Researcher: The binder covers a mostly helical face of a response regulatory domain-containing protein from a Verrucomicrobiota bacterium, along with neighbouring loops.

The target is: MQVLNSSLNHREESGAQASPLGVSADHSVWLLDDDASMLKALGRLLVSAGFNVEKFNHPGAFLARLRQVKCRVAVLDVWMPDMNGLEVQAFLGEVSPKTRIIFISGRDEPSVRQTALDAGAFGFLAKPFEDEVLIQSVRQALDGHSRISKTA

The starting 63-residue minibinder is: QKKSAREEQLDALREFVREKYPDPELAEEIYAEAKKRLQKAFKRNSKFQEEYDNRRYKKKRKQ

Computed backbone of the complex, before any changes:
């Protein structure tokens, strides 16, 4: 944490912050889960691991953001009201097929897991899962999309 | 009354395709195929949801 921003620390606003070494603007991880407590916990976990995170508690907001910014890696809850994560996956397959998707699910149903993996999901994690498993999955998903050598 | 989430998803799909493919006839053909695939996912998901609800509801042993 840099002390240099203490004079501007009236409010925490999501903004263009200087990225840590090895993280660029296109290395954001998008989280989509209708459970606000889960979003907060997963967001804090991933931020503490050095990722830039965008959080969405509704699929509509997630899809709207895609019109503005590319999504490299998405962590999607499977079971949400109105539109679940598999439907979001199908949409991404049509409009952003390079997005790598890691599912999280409150239970591991074989047919759901198989459907997600057959459609190209990068990972599928059943709750409860260890923090380190998610962190490593996200890191691996981002590494496939980000080449630091481009900046050289 | 209002558009459903699935209808909104189809509208968004069409706009994405039109932005990527400037030829409007080609864009509509591509959209039509993508729509079919998305609608298959909707149908499969509805079946998964029914199976999930049935297990959670746990239709009791005969009353």
């Amino acid at each position: 944490m840099q002390v240099l921003n203490s004079s501007l620390n009236h409010r925490e606003e999501s903004g263009a912050q200087a990225s840590p070494l090895g993280v660029s603007a296109d290395h954001s991880v998008w989280l989509l889960d209708d459970d606000a407590s889960m979003l907060k916990a997963l967001g804090r976990l991933l931020v503490s691991a050095g990722f830039n995170v965008e959080k969405f508690n509704h699929p509509g907001a997630f899809l709207a953001r895609l019109r503005q910014v590319k999504c490299r890696v998405a962590v999607l809850d499977v079971w949400m009201p109105d539109m679940n994560g598999l439907e979001v996956q199908a949409f991404l397959g049509e409009v952003s097929p390079k997005t790598r998707i890691i599912f999280i699910s409150g239970r591991d149903e074989p047919s759901v897991r198989q459907t997600a993996l057959d459609a190209g999901a990068f990972g599928f994690l059943a709750k409860p899962f260890e923090d380190e498993v998610l962190i490593q999955s996200v890191r691996q998903a981002l590494d496939g999309h980000s080449r630091i050598s481009k900046t050289a | 009354q209002k558009k459903s989430a699935r209808e909104e998803q189809l509208d968004a799909l069409r706009e994405f395709v039109r932005e990527k493919y400037p030829d409007p006839e080609l864009a509509e053909e591509i959209y039509a195929e993508a729509k079919k695939r998305l609608q298959k996912a909707f149908k499969r998901n509805s079946k998964f949801q029914e199976e999930y609800d049935n297990r959670r509801y746990k239709k009791k042993r005969k009353q």

How do they meet?

Modeller: The binder's first helix lies across the target's Phe91 and Arg67. Its second runs past the target's Glu94 and Glu87 toward Leu86 and Arg107. Every structure and outcome here is a model's prediction, with no assay behind it.

Researcher: Each round changes binder residues in the reference, the best design so far. What about Gln9 to Glu, Phe16 to Leu and Phe48 to Tyr?

Modeller: The modelled interface deteriorates sharply, leaving no reliable placement. Originally, Gln9 rests on the target's Met83 and Phe91, Phe16 on Leu66, Arg67, Phe91 and Val95, and Phe48 on Leu86, Ser111, Val112 and Thr115. A charge, a shorter side chain or a hydroxyl could each disturb this largely nonpolar packing.

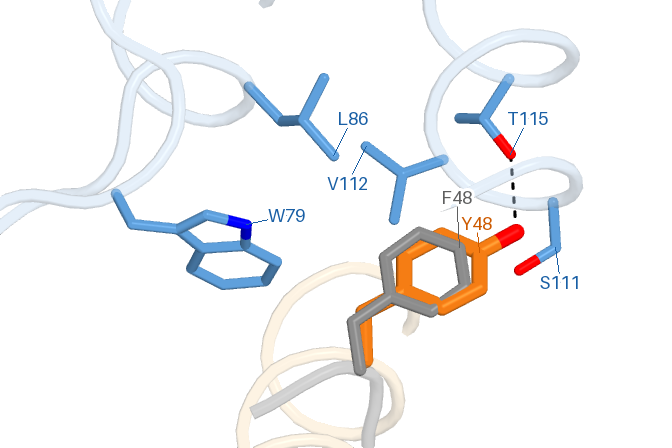
Phe48 to Tyr near the target's Leu86, Val112 and Thr115, with the old side chain gray, the new orange and target residues blue. Dashes in these pictures mark polar contacts in a single prediction; some don't hold up in repeat predictions, and the text doesn't count them.

Researcher: And Glu15 to Gln, Ala41 to His and Tyr52 to Asp?

Modeller: The modelled interface deteriorates, despite new contacts. Gln15 hydrogen-bonds to the target's Arg67 and His41 packs on Ala90, both barely reached before. Asp52 trades ring packing on Arg107 for a salt bridge, which may repay little if exposed to water.

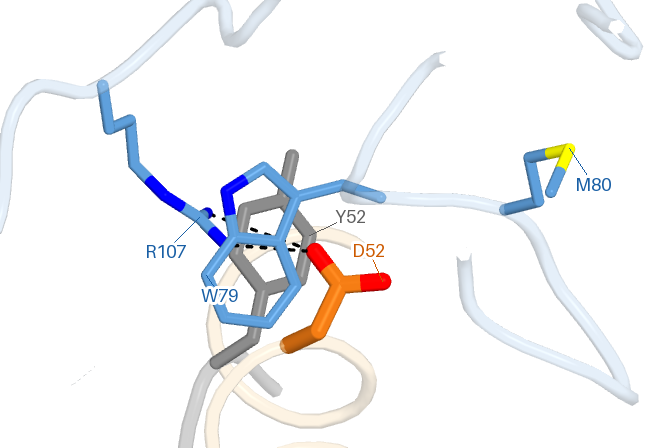
Tyr52 to Asp near the target's Trp79 and Arg107, with the old binder overlaid on the new pose.

Researcher: What follows from Gln9 to Met, Ala12 to Pro and Leu13 to Ala?

Modeller: A deterioration of the modelled interface. Met9 reaches the target's Leu63 but loses glutamine's hydrogen bond to the Glu87 backbone. Ala13 touches Phe91 in place of Glu94. Pro12 only grazes Phe91, where alanine packed, and may distort the first helix.

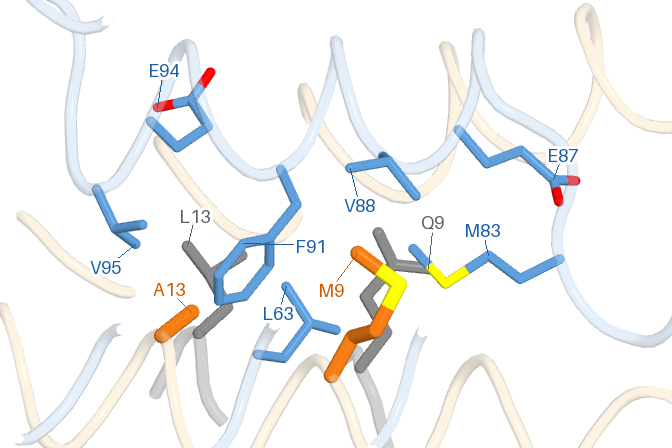
Gln9 to Met and Leu13 to Ala near the target's Met83, Phe91 and Glu94.

Researcher: Take Glu15 to Arg, Glu19 to Asp and Arg37 to Met.

Modeller: The modelled interface deteriorates badly, and the pose becomes uncertain. Glu19 and Arg37 form salt bridges with the target's Arg67 and Glu94. Shortening one and neutralising the other, while adding positive charge near Arg67, plausibly spoils the charge matching.

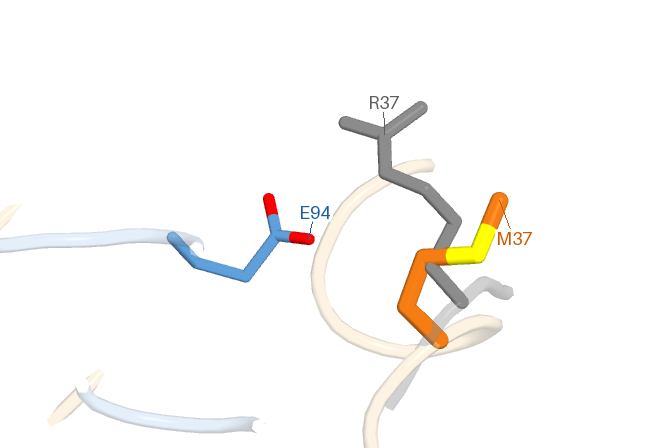
Arg37 to Met beside the target's Glu94.

Researcher: How about Ala12 to Tyr, Asn45 to Arg and Tyr52 to Asp?

Modeller: Together they make the modelled interface deteriorate. Tyr12 extends from the target's Phe91 to Leu63, Ala64 and Arg67. Arg45 exchanges hydrogen bonds to Asn84 and Glu87 for ones to Gln89 and the Leu86 backbone. Asp52 again pairs with Arg107, but the binder's Arg56 now sits near that same positive charge, possibly offsetting the gains.

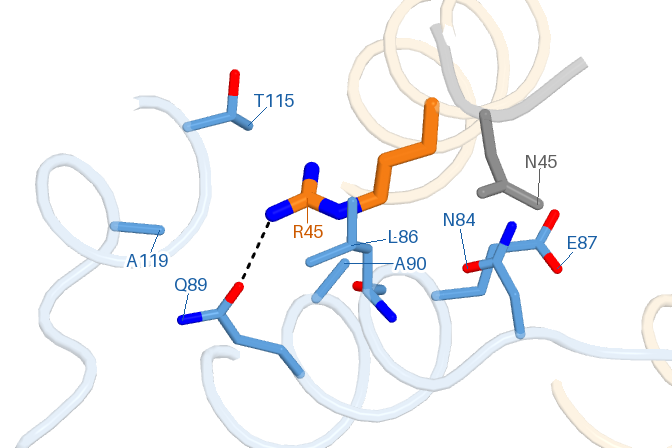
Asn45 to Arg among the target's Asn84, Leu86, Glu87 and Gln89.

Researcher: Leu13 to Ser with Arg44 to His?

Modeller: The deterioration is severe, with no dependable pose for the modelled interface. Leu13 lies against the target's Glu94 and Arg44 against Thr115. Both replacements are shorter and may give up packing, and serine also supports a helix less well.

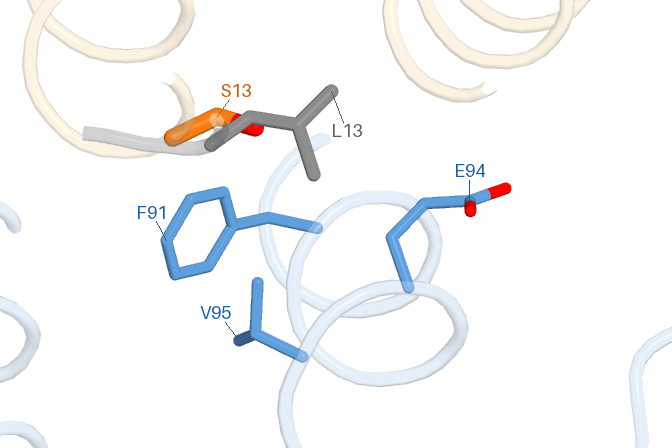
Leu13 to Ser near the target's Phe91, Glu94 and Val95.

Researcher: What of Ala12 to Pro with Phe16 to Arg?

Modeller: The modelled interface deteriorates so far that the binder's position is unclear. Arginine would put a charge where Phe16 meets the target's nonpolar Leu66, Phe91 and Val95, beside the positive Arg67. Proline, replacing alanine against Phe91, probably strains the helix too.

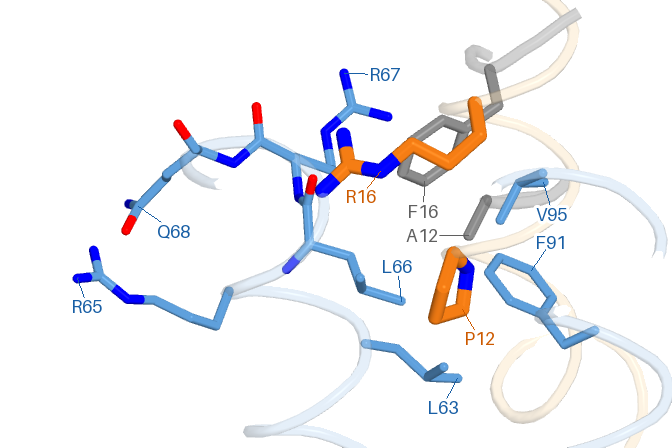
Phe16 to Arg and Ala12 to Pro near the target's Leu66, Arg67 and Phe91, with the variant overlaid on the earlier pose.

Researcher: And Ala12 to Leu with Ala34 to Arg?

Modeller: The modelled interface improves, and this becomes the reference. Leu12 keeps the target's Phe91 and adds Leu63, Ala64 and Arg67. Arg34 retains packing on Glu94 and hydrogen-bonds to its backbone, although the binder's Asn45 loses hydrogen bonds elsewhere. Either change could be responsible, and Tyr12 reached the same residues, so reach alone guarantees nothing.

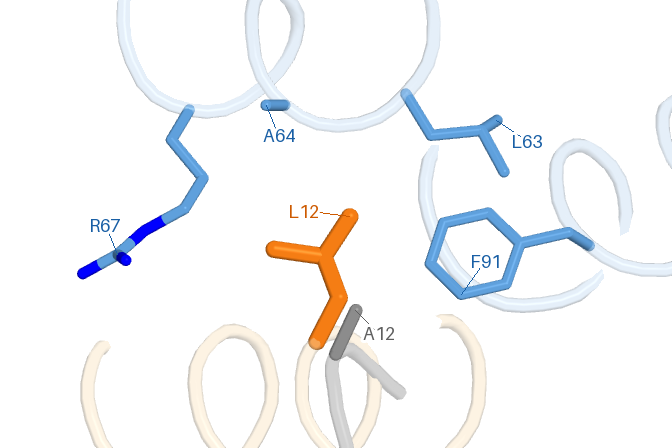
Ala12 to Leu among the target's Leu63, Ala64, Arg67 and Phe91.

Researcher: With those two kept, what about Glu15 to Asp, Leu38 to Ile and Ala41 to Leu?

Modeller: The modelled interface deteriorates steeply, which the contacts don't explain. Asp15 gains a salt bridge to the target's Arg67, Ile38 adds Glu94 to Ala90 and Phe91, and Leu41 settles on Ala90. Aspartate and isoleucine may suit the helices less well.

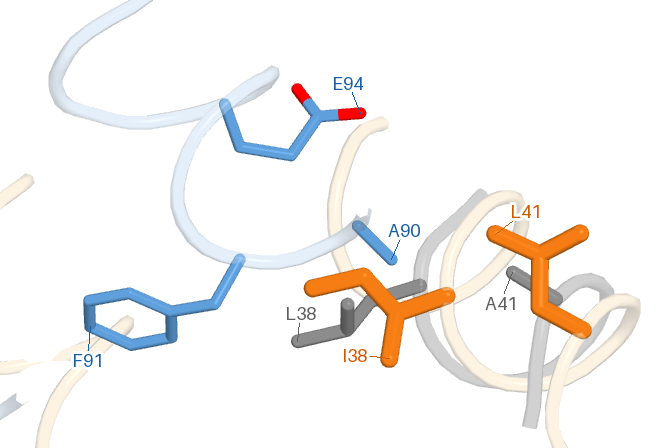
Leu38 to Ile and Ala41 to Leu against the target's Ala90, Phe91 and Glu94.

Researcher: Consider Phe42 to Arg and Asn45 to Arg.

Modeller: Here the modelled interface deteriorates. Arg42 adds a salt bridge to its packing on the target's Glu87, while Arg45 keeps Leu86 and Glu87 but loses a backbone hydrogen bond to Asn84. The binder shifts, drawing Leu12 off the target's Leu63 and Phe16 off Leu66, which may outweigh the new pairing.

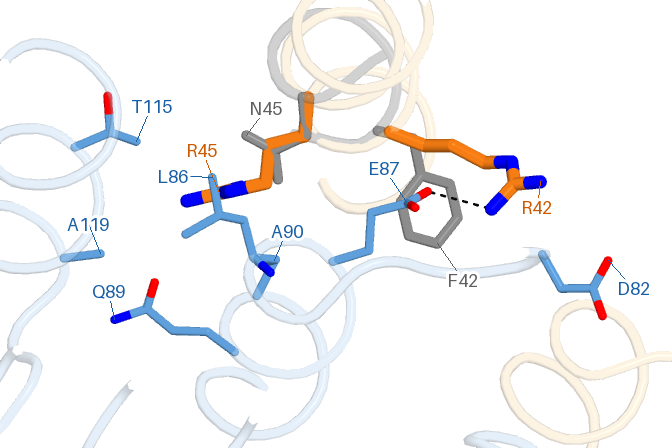
Asn45 to Arg and Phe42 to Arg near the target's Leu86 and Glu87.

Researcher: Ala5 to Val, Glu19 to Asn and Phe42 to Leu?

Modeller: These cause the modelled interface to deteriorate. Val5 touches the target's Met83 instead of Asp82, and Leu42 still covers Glu87. Neutral Asn19 gives up the salt bridge to Arg67 and finds no stable partner, a likely cost.

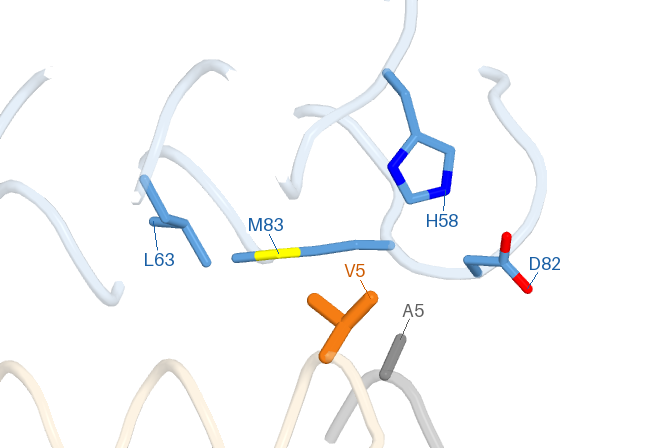
Ala5 to Val near the target's Asp82 and Met83.

Researcher: What happens with Gln9 to Ile, Glu15 to Arg and Phe16 to Gln?

Modeller: The modelled interface suffers a large deterioration. Ile9 preserves the packing on the target's Leu63, Met83 and Phe91. But polar Gln16 keeps only Val95, losing Leu66, Arg67 and Phe91, and Arg15 brings its positive charge near Arg67. Both probably hurt.

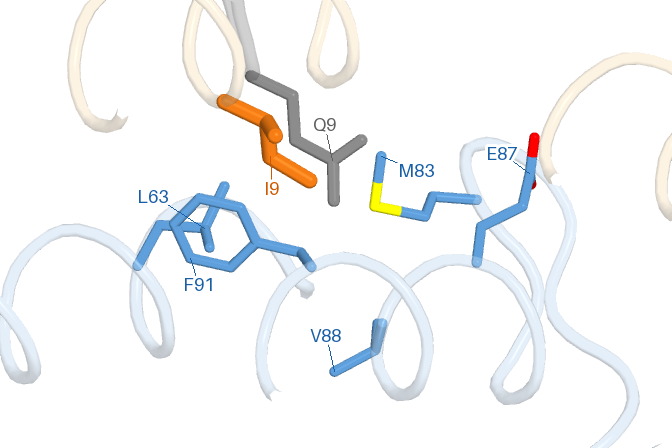
Gln9 to Ile among the target's Leu63, Met83 and Phe91.

Researcher: And Arg37 to Gln, Phe42 to Trp and Tyr52 to Phe?

Modeller: Against the reference, the modelled interface deteriorates. The new rings keep their predecessors' partners, the target's Glu87 for position 42 and Trp79, by now, for 52. Gln37 hardly reaches Glu94, so arginine's lost salt bridge is a plausible cause.

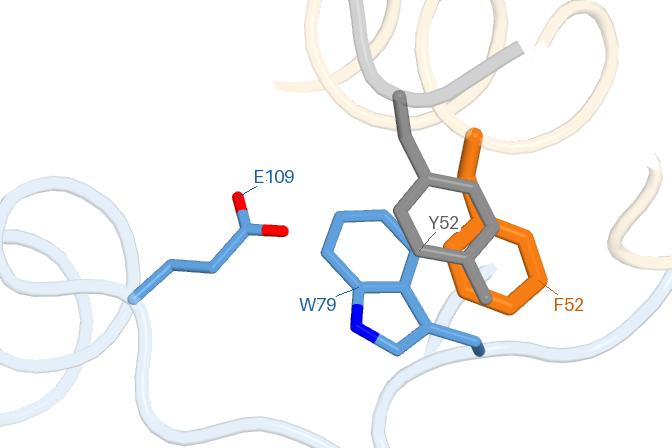
Tyr52 to Phe near the target's Trp79 and Glu109.

Researcher: How do Phe16 to Met, Asn45 to Leu and Tyr52 to His fare?

Modeller: They improve the modelled interface, and all three join the reference. Met16 keeps phenylalanine's partners on the target, perhaps fitting them more flexibly. Leu45 gives up a hydrogen bond to the Leu86 backbone but offers nonpolar packing on Leu86 and Glu87. His52 stays on Trp79, and the binder's Phe42 gains Met83. No single change can be credited.

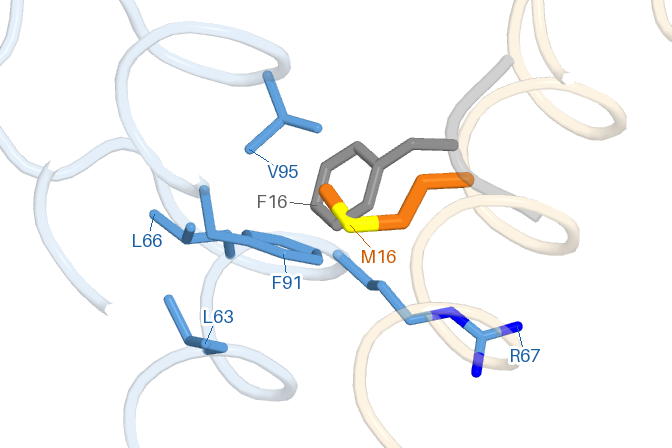
Phe16 to Met among the target's Leu66, Arg67, Phe91 and Val95.

Researcher: From there, Glu8 to Ile, Gln9 to Leu and Phe48 to Trp?

Modeller: The result is a deterioration in the modelled interface. Position 8 has no lasting contact either way, and Leu9 keeps glutamine's partners. Trp48 loses the target's Trp79 and Thr115, and the binder's Phe42 leaves Met83, suggesting that this combination seats the second helix less well.

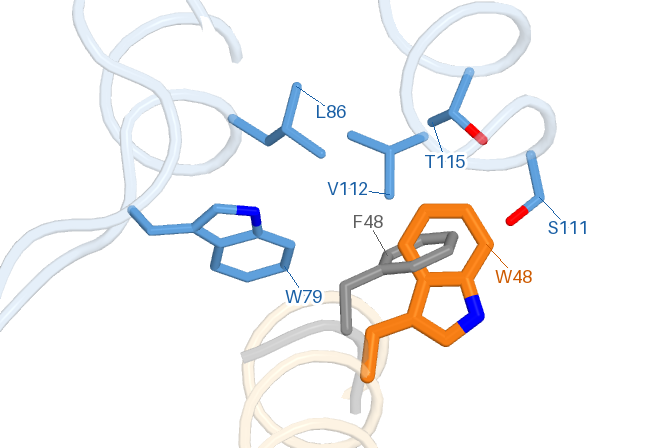
Phe48 to Trp near the target's Trp79, Leu86, Val112 and Thr115.

Researcher: What about Phe48 to Trp with His52 to Tyr and Arg56 to Tyr?

Modeller: The modelled interface holds roughly level, so the reference stays. Trp48 now keeps all of phenylalanine's partners, so its fit seems to depend on context. Tyr52 adds the target's Met80 and Pro81, and Tyr56 reaches Pro81 where arginine had no steady partner, without a clear predicted benefit.

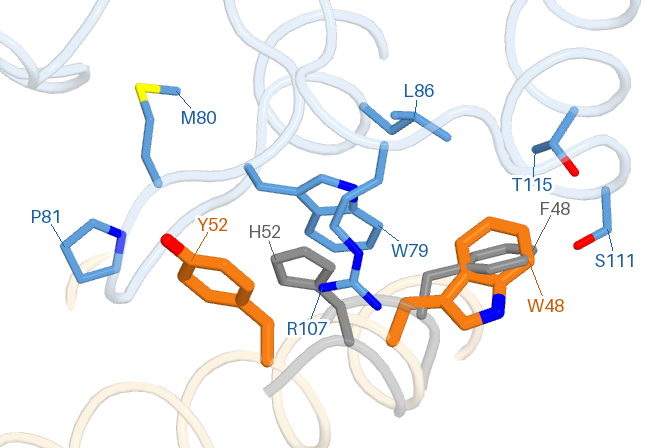
Phe48 to Trp and His52 to Tyr near the target's Trp79, Met80, Pro81 and Leu86.

Researcher: Which design comes out best overall?

Modeller: The one carrying Leu12, Met16, Arg34, Leu45 and His52. Its modelled interface improves greatly on the start, and the pose is predicted with confidence.

Its sequence is: QKKSAREEQLDLLREMVREKYPDPELAEEIYAERKKRLQKAFKRLSKFQEEHDNRRYKKKRKQ

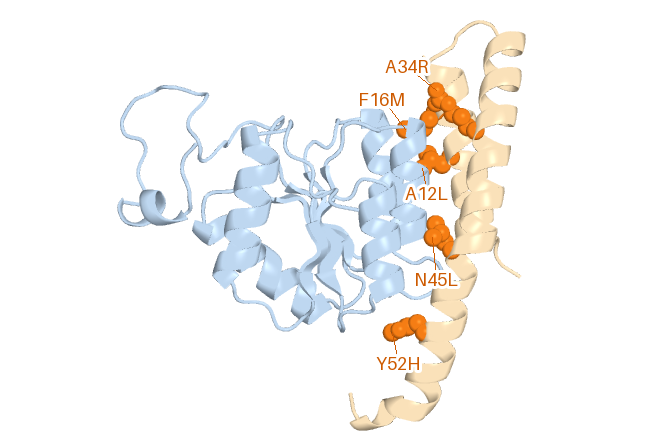
The whole final complex, with the target pale blue, the binder pale orange and side chains that differ from the start as orange spheres.

Researcher: So what does this target want from a binder?

Modeller: Changes always come in groups, so preferences at single positions are inferences. The predictions favor nonpolar cover around the target's Phe91, from the binder's Leu12, Leu13, Met16 and Leu38, with Gln9 alongside. Position 16 seems to need shape as well as hydrophobicity, since methionine or phenylalanine serves while the leucine variant fares poorly. Further along, they favor Phe42 and Leu45 over the target's Glu87, a large aromatic at 48 against Leu86 and Val112, and a ring at 52 on Trp79.

Around that packing, they favor keeping the binder's Glu19 paired with the target's Arg67, Arg6 with Glu87, and Arg34 and Arg37 at Glu94. They weigh against proline at 12, small residues at 13, arginine at 15 or 45, polar side chains at 16, and new salt bridges gained at the expense of packing.